# Side-chain changes in a nanobody designed against a DUF1007 protein

The target was a DUF1007 domain-containing protein from Pseudomonadota.

Target sequence: MFTNGVIKVGGRLAGIFTRSGHQLLILLGLLGVSDLATAHPHVFIDYSLQARVQGTQLVQLEARMVLDPFSTTNVMSQFDLNSNNQLDEDEKRQVIALLNESMEKTHYFFWMLKDDELVPMANIVITDAAVENKAVVYHLLIEPEAPVPLTSKVELSFLDPENYFDLAPVEKEALQFLGTTPCHYQAIDAMEADKRDLVPVDWITFSCKDS

Starting nanobody (numbered sequentially, not by an antibody scheme): DVQLVESGGGLVQAGGSLRVSCAASGRIDSRLVIGWFRQAPGKEREFVAAILVSVGIEYYADSVKGRFTISRDSAKNTVYLQMNSLKPEDTAVYYCAAHHFTVSFDPYDQNEYRYWGQGTQVTVSS

Co-folded model of the target and the binder:
Amino acid sequence: MFTNGVIKVGGRLAGIFTRSGHQLLILLGLLGVSDLATAHPHVFIDYSLQARVQGTQLVQLEARMVLDPFSTTNVMSQFDLNSNNQLDEDEKRQVIALLNESMEKTHYFFWMLKDDELVPMANIVITDAAVENKAVVYHLLIEPEAPVPLTSKVELSFLDPENYFDLAPVEKEALQFLGTTPCHYQAIDAMEADKRDLVPVDWITFSCKDS
Amino acid sequence: DVQLVESGGGLVQAGGSLRVSCAASGRIDSRLVIGWFRQAPGKEREFVAAILVSVGIEYYADSVKGRFTISRDSAKNTVYLQMNSLKPEDTAVYYCAAHHFTVSFDPYDQNEYRYWGQGTQVTVSS
Repeated sequence: MFTNGVIKVGGRLAGIFTRSGHQLLILLGLLGVSDLATAHPHVFIDYSLQARVQGTQLVQLEARMVLDPFSTTNVMSQFDLNSNNQLDEDEKRQVIALLNESMEKTHYFFWMLKDDELVPMANIVITDAAVENKAVVYHLLIEPEAPVPLTSKVELSFLDPENYFDLAPVEKEALQFLGTTPCHYQAIDAMEADKRDLVPVDWITFSCKDS
Repeated sequence: DVQLVESGGGLVQAGGSLRVSCAASGRIDSRLVIGWFRQAPGKEREFVAAILVSVGIEYYADSVKGRFTISRDSAKNTVYLQMNSLKPEDTAVYYCAAHHFTVSFDPYDQNEYRYWGQGTQVTVSS
């Protein structure tokens, strides 16, 4: 029996996420899966990021999260009432409100480390939900409390420690820089990630020239 | 990389049953999809069935629905195709294929699968 207060996650993320006996139930209506009895994912999301930079400082991120076809079908079956394969403005507003209400409790599955310590966030919020290329896509705005120096050891990922959601970066162009920067990103496959993580994590990392 | 080894092919009379197996090894994660394709002599290879191994979501070609069942065992690394009510037109080499699922992945399209086994012959006599 899993106790309240502690969920074992990757080594550096250990103790960060606490399950209080509330499942991610608020997302049930949007994603269509209510049973979390197994360690296997129920929802698959591929994500990409746009990073707004000023020199070597990261100012904000915008994430684009694409749902798998089954989760897309489930969302659309609940919210696309006129069957036009789109989310109307009222439908979109409902989806956004529900996501923000529920995902706030899970930190939007977003984790950023600077020198192996969590980076404080001023804001994380879903700003849009739409159908793009026949898939439901969520847009997320991520604002650190202060600009993050990419010359430090900076790593970010989306991770559900309960493994209900499997979130992975897209294979090509997982991150695009907005602004001029000497910095580059690298996507590190979960199977090649640091052994300090008890759960495989797909990290995006950064390196900068001459800064 | 994923390595795939098929087994269980053979000769069976029409109306009979046969089970083929696909053992997977190498890079196994929650995104692994294993599919079955078949190729009859002189024909293009066609989709039969697939399964998203971690969650058990199943896909079938219309021609085999109700007759074939794809499944996974409790060990998670082996996938089975149970073929019932076999017909002479089911005669083919059956190939196991695998891919690591992305949200744009089409399980019916053989060109989306990166890894392939050597195939196993299934022959249905009339």

All structures and binding effects described here are computed estimates that only experiments could confirm.

## CDR2 and CDR3 at the target's strands

The first candidate combined L52F and V103L. In the starting design, which served as the initial reference, binder Leu52 rested against target Phe44. Binder Val103 lay among target Ile45, Asp46, Val66, Leu67 and Asp68, with a backbone hydrogen bond to Asp46. The candidate ranked far lower, and no reliable binding mode emerged. Either larger side chain may have crowded a closely fitted site, but the two were not tested separately.

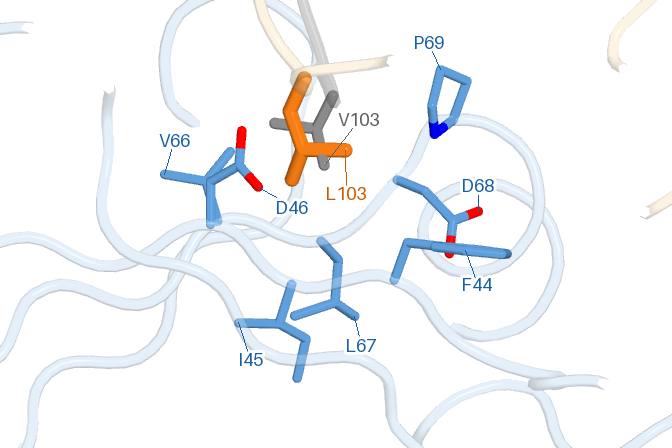
V103L, with the old side chain in gray, the new one in orange and target residues, including Ile45, Asp46, Val66 and Leu67, in blue. These views use one predicted model apiece and draw its polar contacts as dashes; the discussion ignores those that don't recur across predictions.

H100R and F101Y altered neighboring CDR3 positions. His100 had no stable contact, while Phe101 lay against target Phe44 and Asp68. Predicted affinity was higher, and this candidate became the reference. Arg100 grazed target Ala168 and Asp202, Tyr101 kept the Phe44 contact, and binder Val103 now reached Phe44 too. A positive charge may have suited this acidic surface while tyrosine preserved aromatic packing, although neither change could be credited alone.

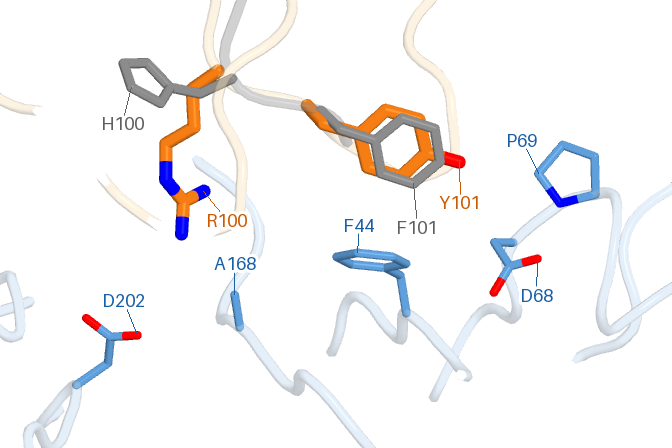
H100R and F101Y beside target Phe44, Asp68, Pro69, Ala168 and Asp202.

R100G then removed the binder side chain that lightly touched target Ala168 and Asp202. The result was a large predicted loss, with no dependable model of the complex. Such faint contacts hardly explained a loss of that size. Glycine may instead have made CDR3 too flexible to hold its neighbors in place.

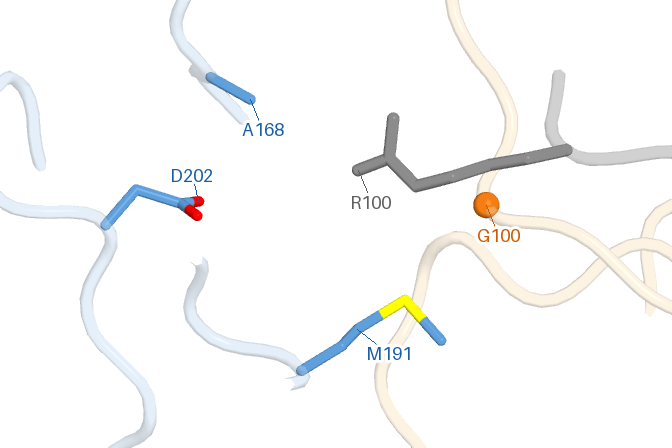
R100G near target Ala168, Met191 and Asp202.

## CDR1 and its neighbors around target Asp166

The next candidate paired R31M with Y101Q. Binder Arg31 formed salt bridges with target Asp46 and Asp166, hydrogen-bonded to the backbone of Ile45 and Asp166, and pressed against Phe44 and Asp166. Binder Tyr101 also touched Phe44. This design was expected to be a much weaker binder and could not be placed with confidence. Methionine lacks arginine's charge and glutamine lacks tyrosine's ring, so either change could have been responsible.

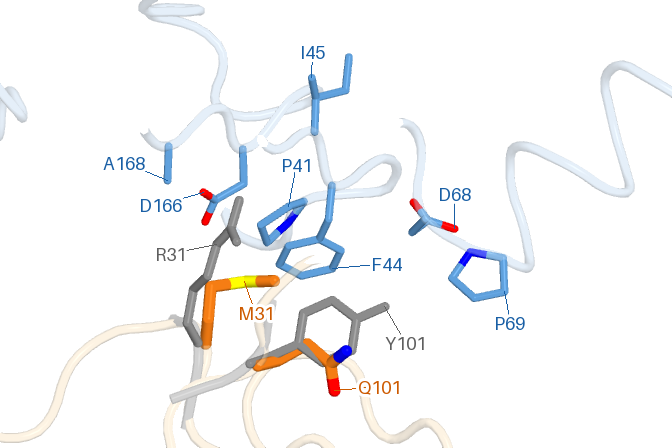
R31M and Y101Q overlaid on the reference pose, with target Phe44, Ile45, Asp68 and Asp166.

I28V and T102I changed binder residues at the margin of the interface: Ile28 brushed target Met191, and Thr102 brushed Asp46 and Glu171. The candidate ranked lower. Val28 just reached target Pro200, and Ile102 settled against Glu171. Binder Arg27, Asp29 and Arg31 gained contacts with target Ala193, Pro200 and Ala168, respectively, but binder Val103 lost its packing against Phe44 and Ile45. The nanobody may have traded central packing for less useful peripheral contacts.

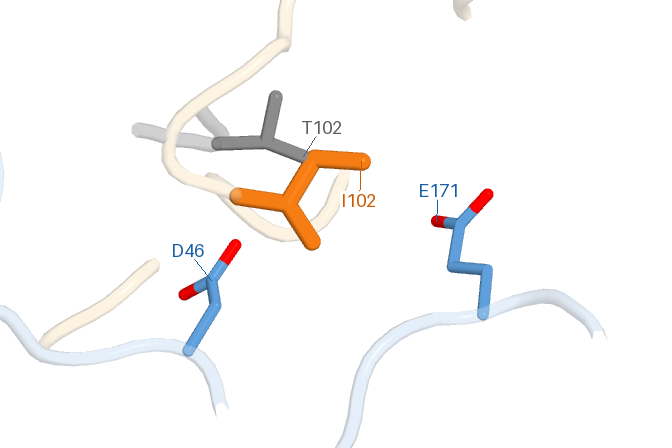
T102I beside target Asp46 and Glu171.

R31L, made on its own, replaced the binder arginine that bridged target Asp46 and Asp166 and lay against Phe44. Predicted affinity was far lower, and the binding mode was unresolved. Leucine can pack against an aromatic ring but cannot form salt bridges or side-chain hydrogen bonds, which suggested that arginine's polar interactions mattered here.

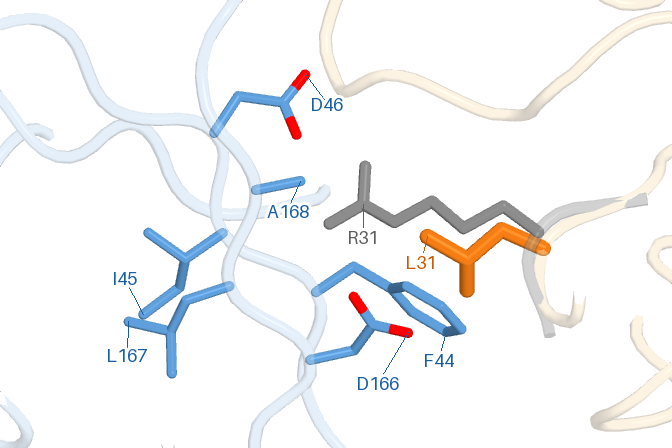
R31L overlaid on the reference pose, near target Phe44, Asp46 and Asp166.

R31V put a shorter, branched side chain at the same binder position, where arginine had reached the backbone of target Ile45 and Asp166. It also ranked far lower and gave no convincing complex. Valine probably lacked both the length to span this site and the charge to complement its aspartates.

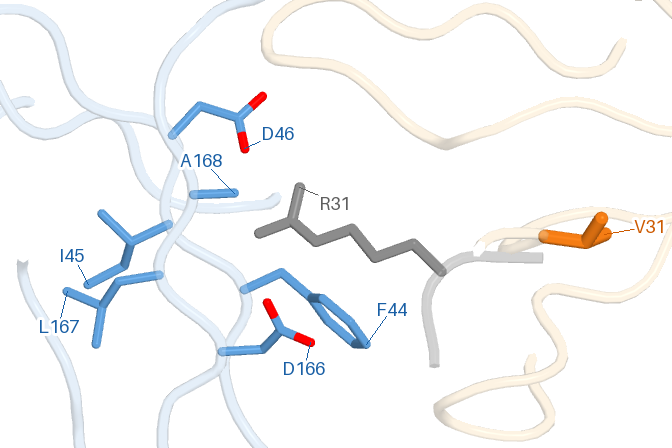
R31V superimposed on the reference pose, with target Ile45, Asp46 and Asp166.

R31Q was combined with I57L in CDR2. Binder Arg31 had engaged target Asp46 and Asp166, and binder Ile57 had rested on target Phe70. A large predicted loss followed, without a trustworthy placement. Glutamine can donate hydrogen bonds but is neutral and shorter than arginine. Given the single changes at position 31, R31Q was the likelier cause, and the effect of I57L remained unknown.

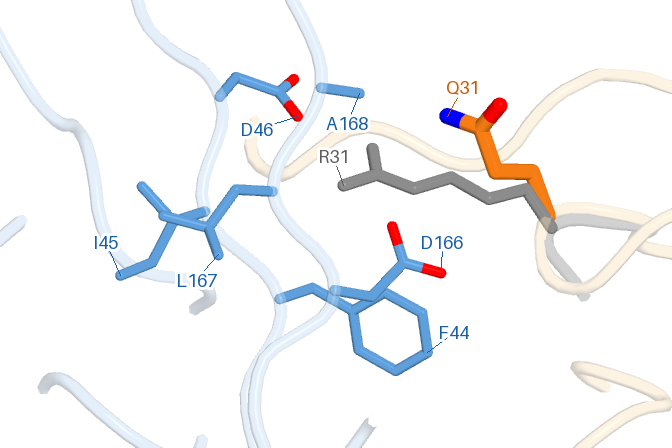
R31Q overlaid on the reference pose, beside target Phe44, Ile45, Asp46 and Asp166.

## CDR1 and CDR2 around target Phe44

V55A shortened a CDR2 side chain that touched target Phe44. The candidate ranked higher and became the reference, carrying H100R and F101Y with it. Ala55 still contacted Phe44, and the only new feature was that binder Asp29 came close to the like-charged target Asp189. The contacts therefore did not explain the gain, though a smaller side chain may have fitted more easily beside the ring.

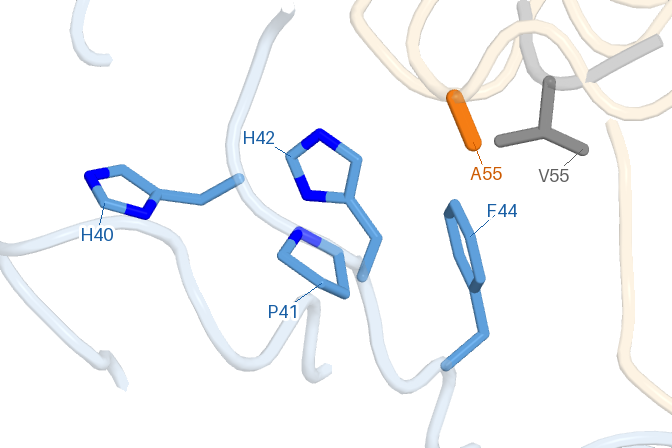
V55A near target His40, Pro41, His42 and Phe44.

D29I and L52V were introduced together. Binder Asp29 lay against target Met191 and near Asp189, while binder Leu52 touched target Phe44. Predicted affinity was much lower, and no well-defined complex was obtained. Any relief of charge repulsion was apparently outweighed. Valine may have fallen short of Phe44, or isoleucine may have disturbed the shape of CDR1.

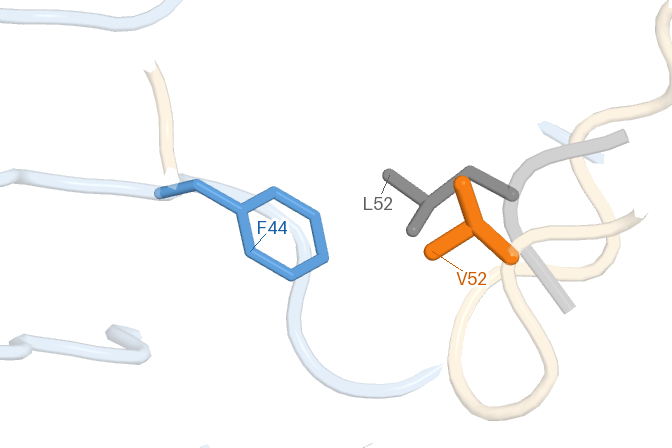
L52V beside target Phe44.

R27M and R31W replaced both CDR1 arginines. In this reference Arg27 only skimmed target Met191 and Glu192, whereas Arg31 retained its network with Phe44, Ile45, Asp46 and Asp166. The candidate was expected to be a far weaker binder, and its position on the target was uncertain. Tryptophan's bulk probably could not substitute for a positive charge between the aspartates, although R27M may also have contributed.

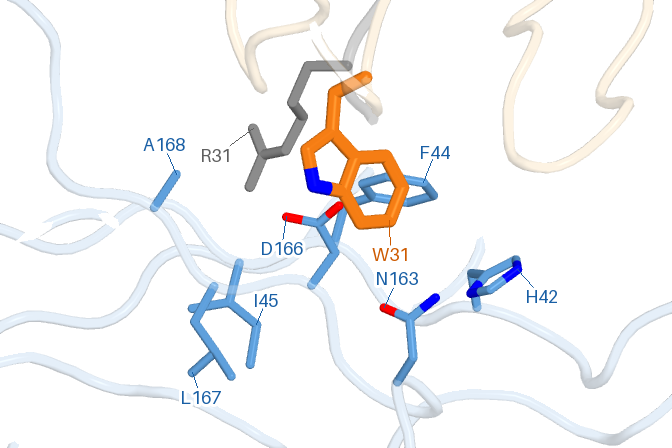
R31W superimposed on the reference pose, among target His42, Phe44, Asn163 and Asp166.

Another candidate joined R31N to A55G. Both original binder residues touched target Phe44, and Arg31 also paired with Asp46 and Asp166. The design ranked far below the reference, with no reliable contacts to examine. Short, neutral asparagine probably lost the arginine's interactions, as the other replacements appeared to do. Any cost of removing the Ala55 methyl group could not be separated out.

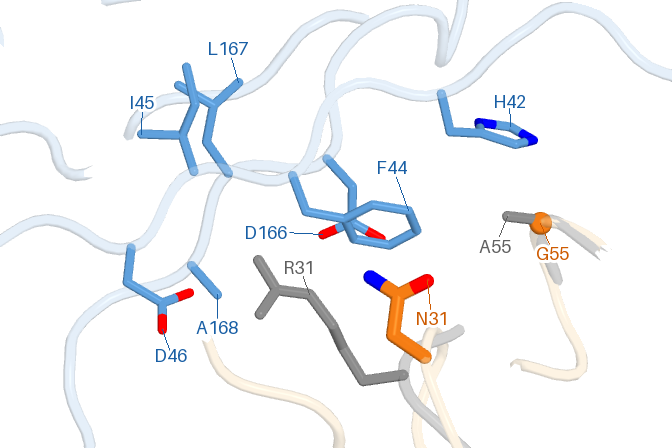
R31N and A55G overlaid on the reference pose, with target His42, Phe44, Asp46 and Asp166.

## CDR3 near target Asp46

S104D placed a negative charge at a binder position where serine had made no lasting contact. Predicted affinity was essentially unchanged, and the change was not carried forward. Asp104 sat near the like-charged target Asp46, while binder Arg27 formed a salt bridge with target Asp189. These effects may have offset each other, or position 104 may simply have been too peripheral to matter.

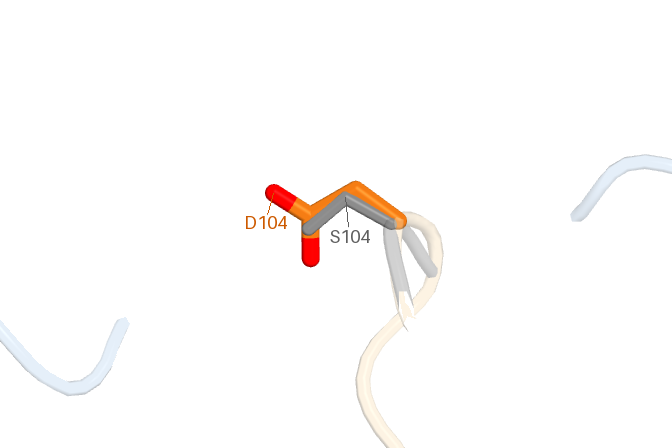
S104D, with no target residue near enough to be drawn.

Y101D and T102D put aspartates earlier in the same loop. Tyr101 had lain against target Phe44, and Thr102 had lightly touched Asp46 and Glu171. The pair produced a large predicted loss and left the binding mode undetermined. Removal of the aromatic ring and repulsion from the target's carboxylates were both plausible causes.

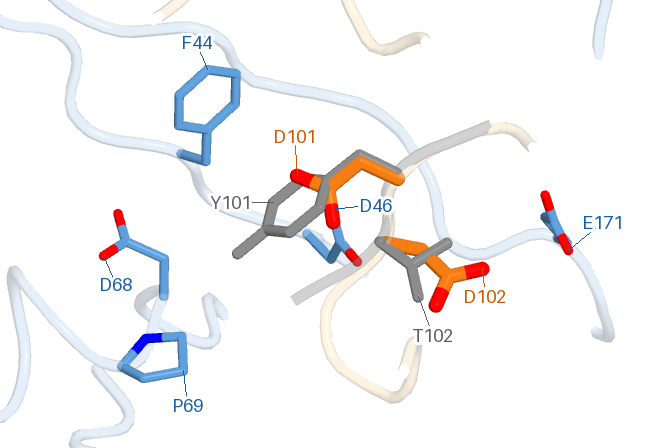
Y101D and T102D superimposed on the reference pose, near target Phe44, Asp46, Asp68 and Glu171.

## Polar contacts of CDR1 and packing by CDR3

S30D was tested with N111D. Binder Ser30 had hydrogen-bonded to target Asp166, while Asn111 in CDR3 had no consistent contact. This candidate was expected to be a stronger binder, and both changes entered the reference. Asp30 lay against target Pro41 and hydrogen-bonded to Asn163, despite the nearby negative charge of Asp166; Asp111 still had no consistent contact.

Elsewhere in the binder, Arg27 formed a salt bridge with target Asp189, Ser54 gained a backbone hydrogen bond with target His40, and Tyr101 reached target Asp68. Binder Asp29 was no longer close to Asp189, and Val103 lost its Phe44 contact. A modest resettling of the loops may have produced the gain. Asp30 was the more directly involved residue, but its contribution was not isolated.

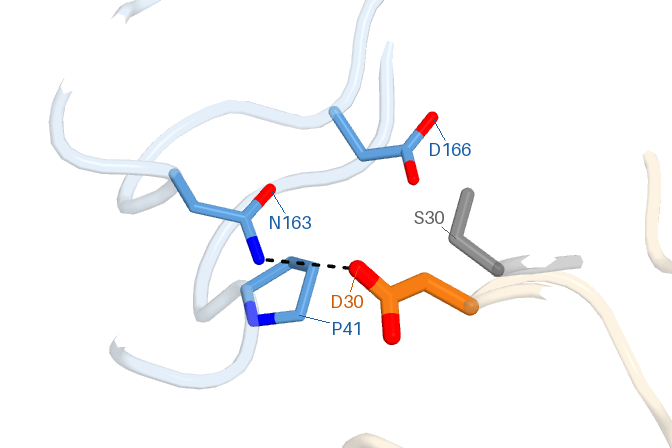
S30D beside target Pro41, Asn163 and Asp166.

Y101L exchanged the binder ring that touched target Phe44 and Asp68 for an aliphatic side chain. It ranked far lower. Leu101 still met Phe44 but not Asp68, binder Ala55 lost contact with Phe44, and binder Val103 lost contact with target Ile45. Hydrophobicity alone thus seemed insufficient; a broad, flat ring probably supported the surrounding packing as well.

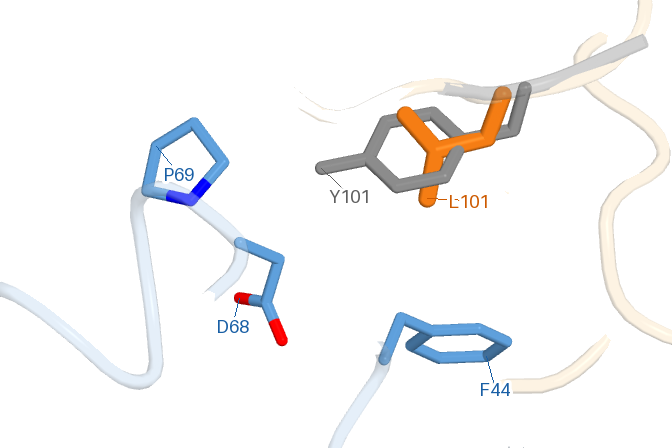
Y101L near target Phe44, Asp68 and Pro69.

R27K was combined with D30S, which restored the original serine. Binder Arg27 had paired with target Asp189 and touched Met191, and binder Asp30 had contacted target Pro41 and Asn163. Predicted affinity was lower, so the reference was retained. Lys27 formed a salt bridge with target Glu192 instead, and Ser30 returned to Asp166. Binder Arg100 gained a salt bridge with target Asp202 and Val103 regained Phe44, but Tyr101 lost Asp68, and binder Asp29 again approached Asp189. The new ion pairs apparently did not make up for the lost arrangement, although either change could have driven the shift.

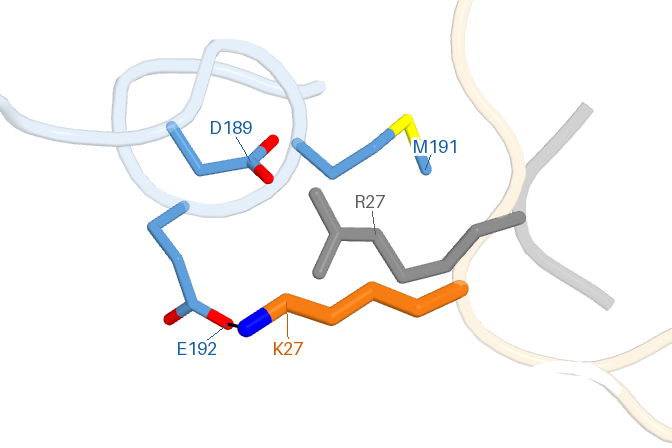
R27K beside target Asp189, Met191 and Glu192.

## The interface as a whole

The best design carried S30D, V55A, H100R, F101Y and N111D. It ranked far higher than the starting nanobody, and its interface was predicted with confidence.

Final sequence: DVQLVESGGGLVQAGGSLRVSCAASGRIDDRLVIGWFRQAPGKEREFVAAILVSAGIEYYADSVKGRFTISRDSAKNTVYLQMNSLKPEDTAVYYCAAHRYTVSFDPYDQDEYRYWGQGTQVTVSS

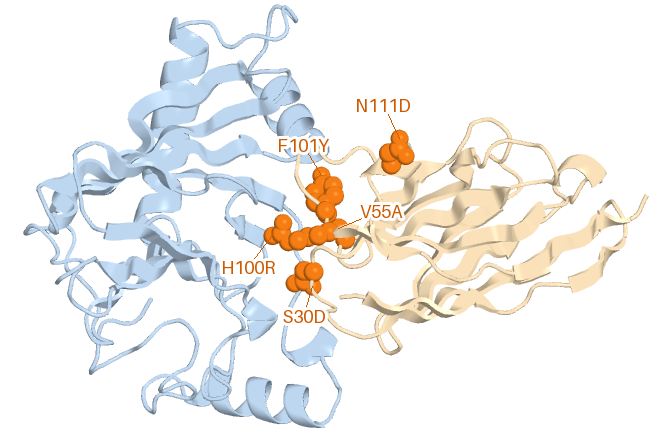
The whole final complex, with the target in pale blue, the binder in pale orange and side chains that differ from the start as orange spheres.

The predictions favored a binder that surrounded target Phe44 and complemented the acidic residues nearby. The clearest preference was for arginine at binder position 31, where it linked target Asp46 and Asp166 and hydrogen-bonded to the target backbone. Every candidate lacking it ranked far lower, although only leucine and valine were tested alone. Binder position 101 favored an aromatic ring, tyrosine or phenylalanine. Leu52 and a small Ala55 completed the binder's packing around Phe44, while its Val103 fitted against the target strands bearing Asp46 and Val66.

Toward the edges, the favored binder had Arg27 paired with target Asp189, Asp30 hydrogen-bonded to target Asn163, and Arg100, which formed a salt bridge with target Glu171 in the final model. Support for these choices came mostly from paired changes. The predictions argued against replacing Arg31, putting glycine at position 100 or removing the ring at position 101. Less conclusively, they also disfavored resizing Leu52, enlarging Val103 or placing aspartates at positions 101 and 102, facing the target's acidic surface.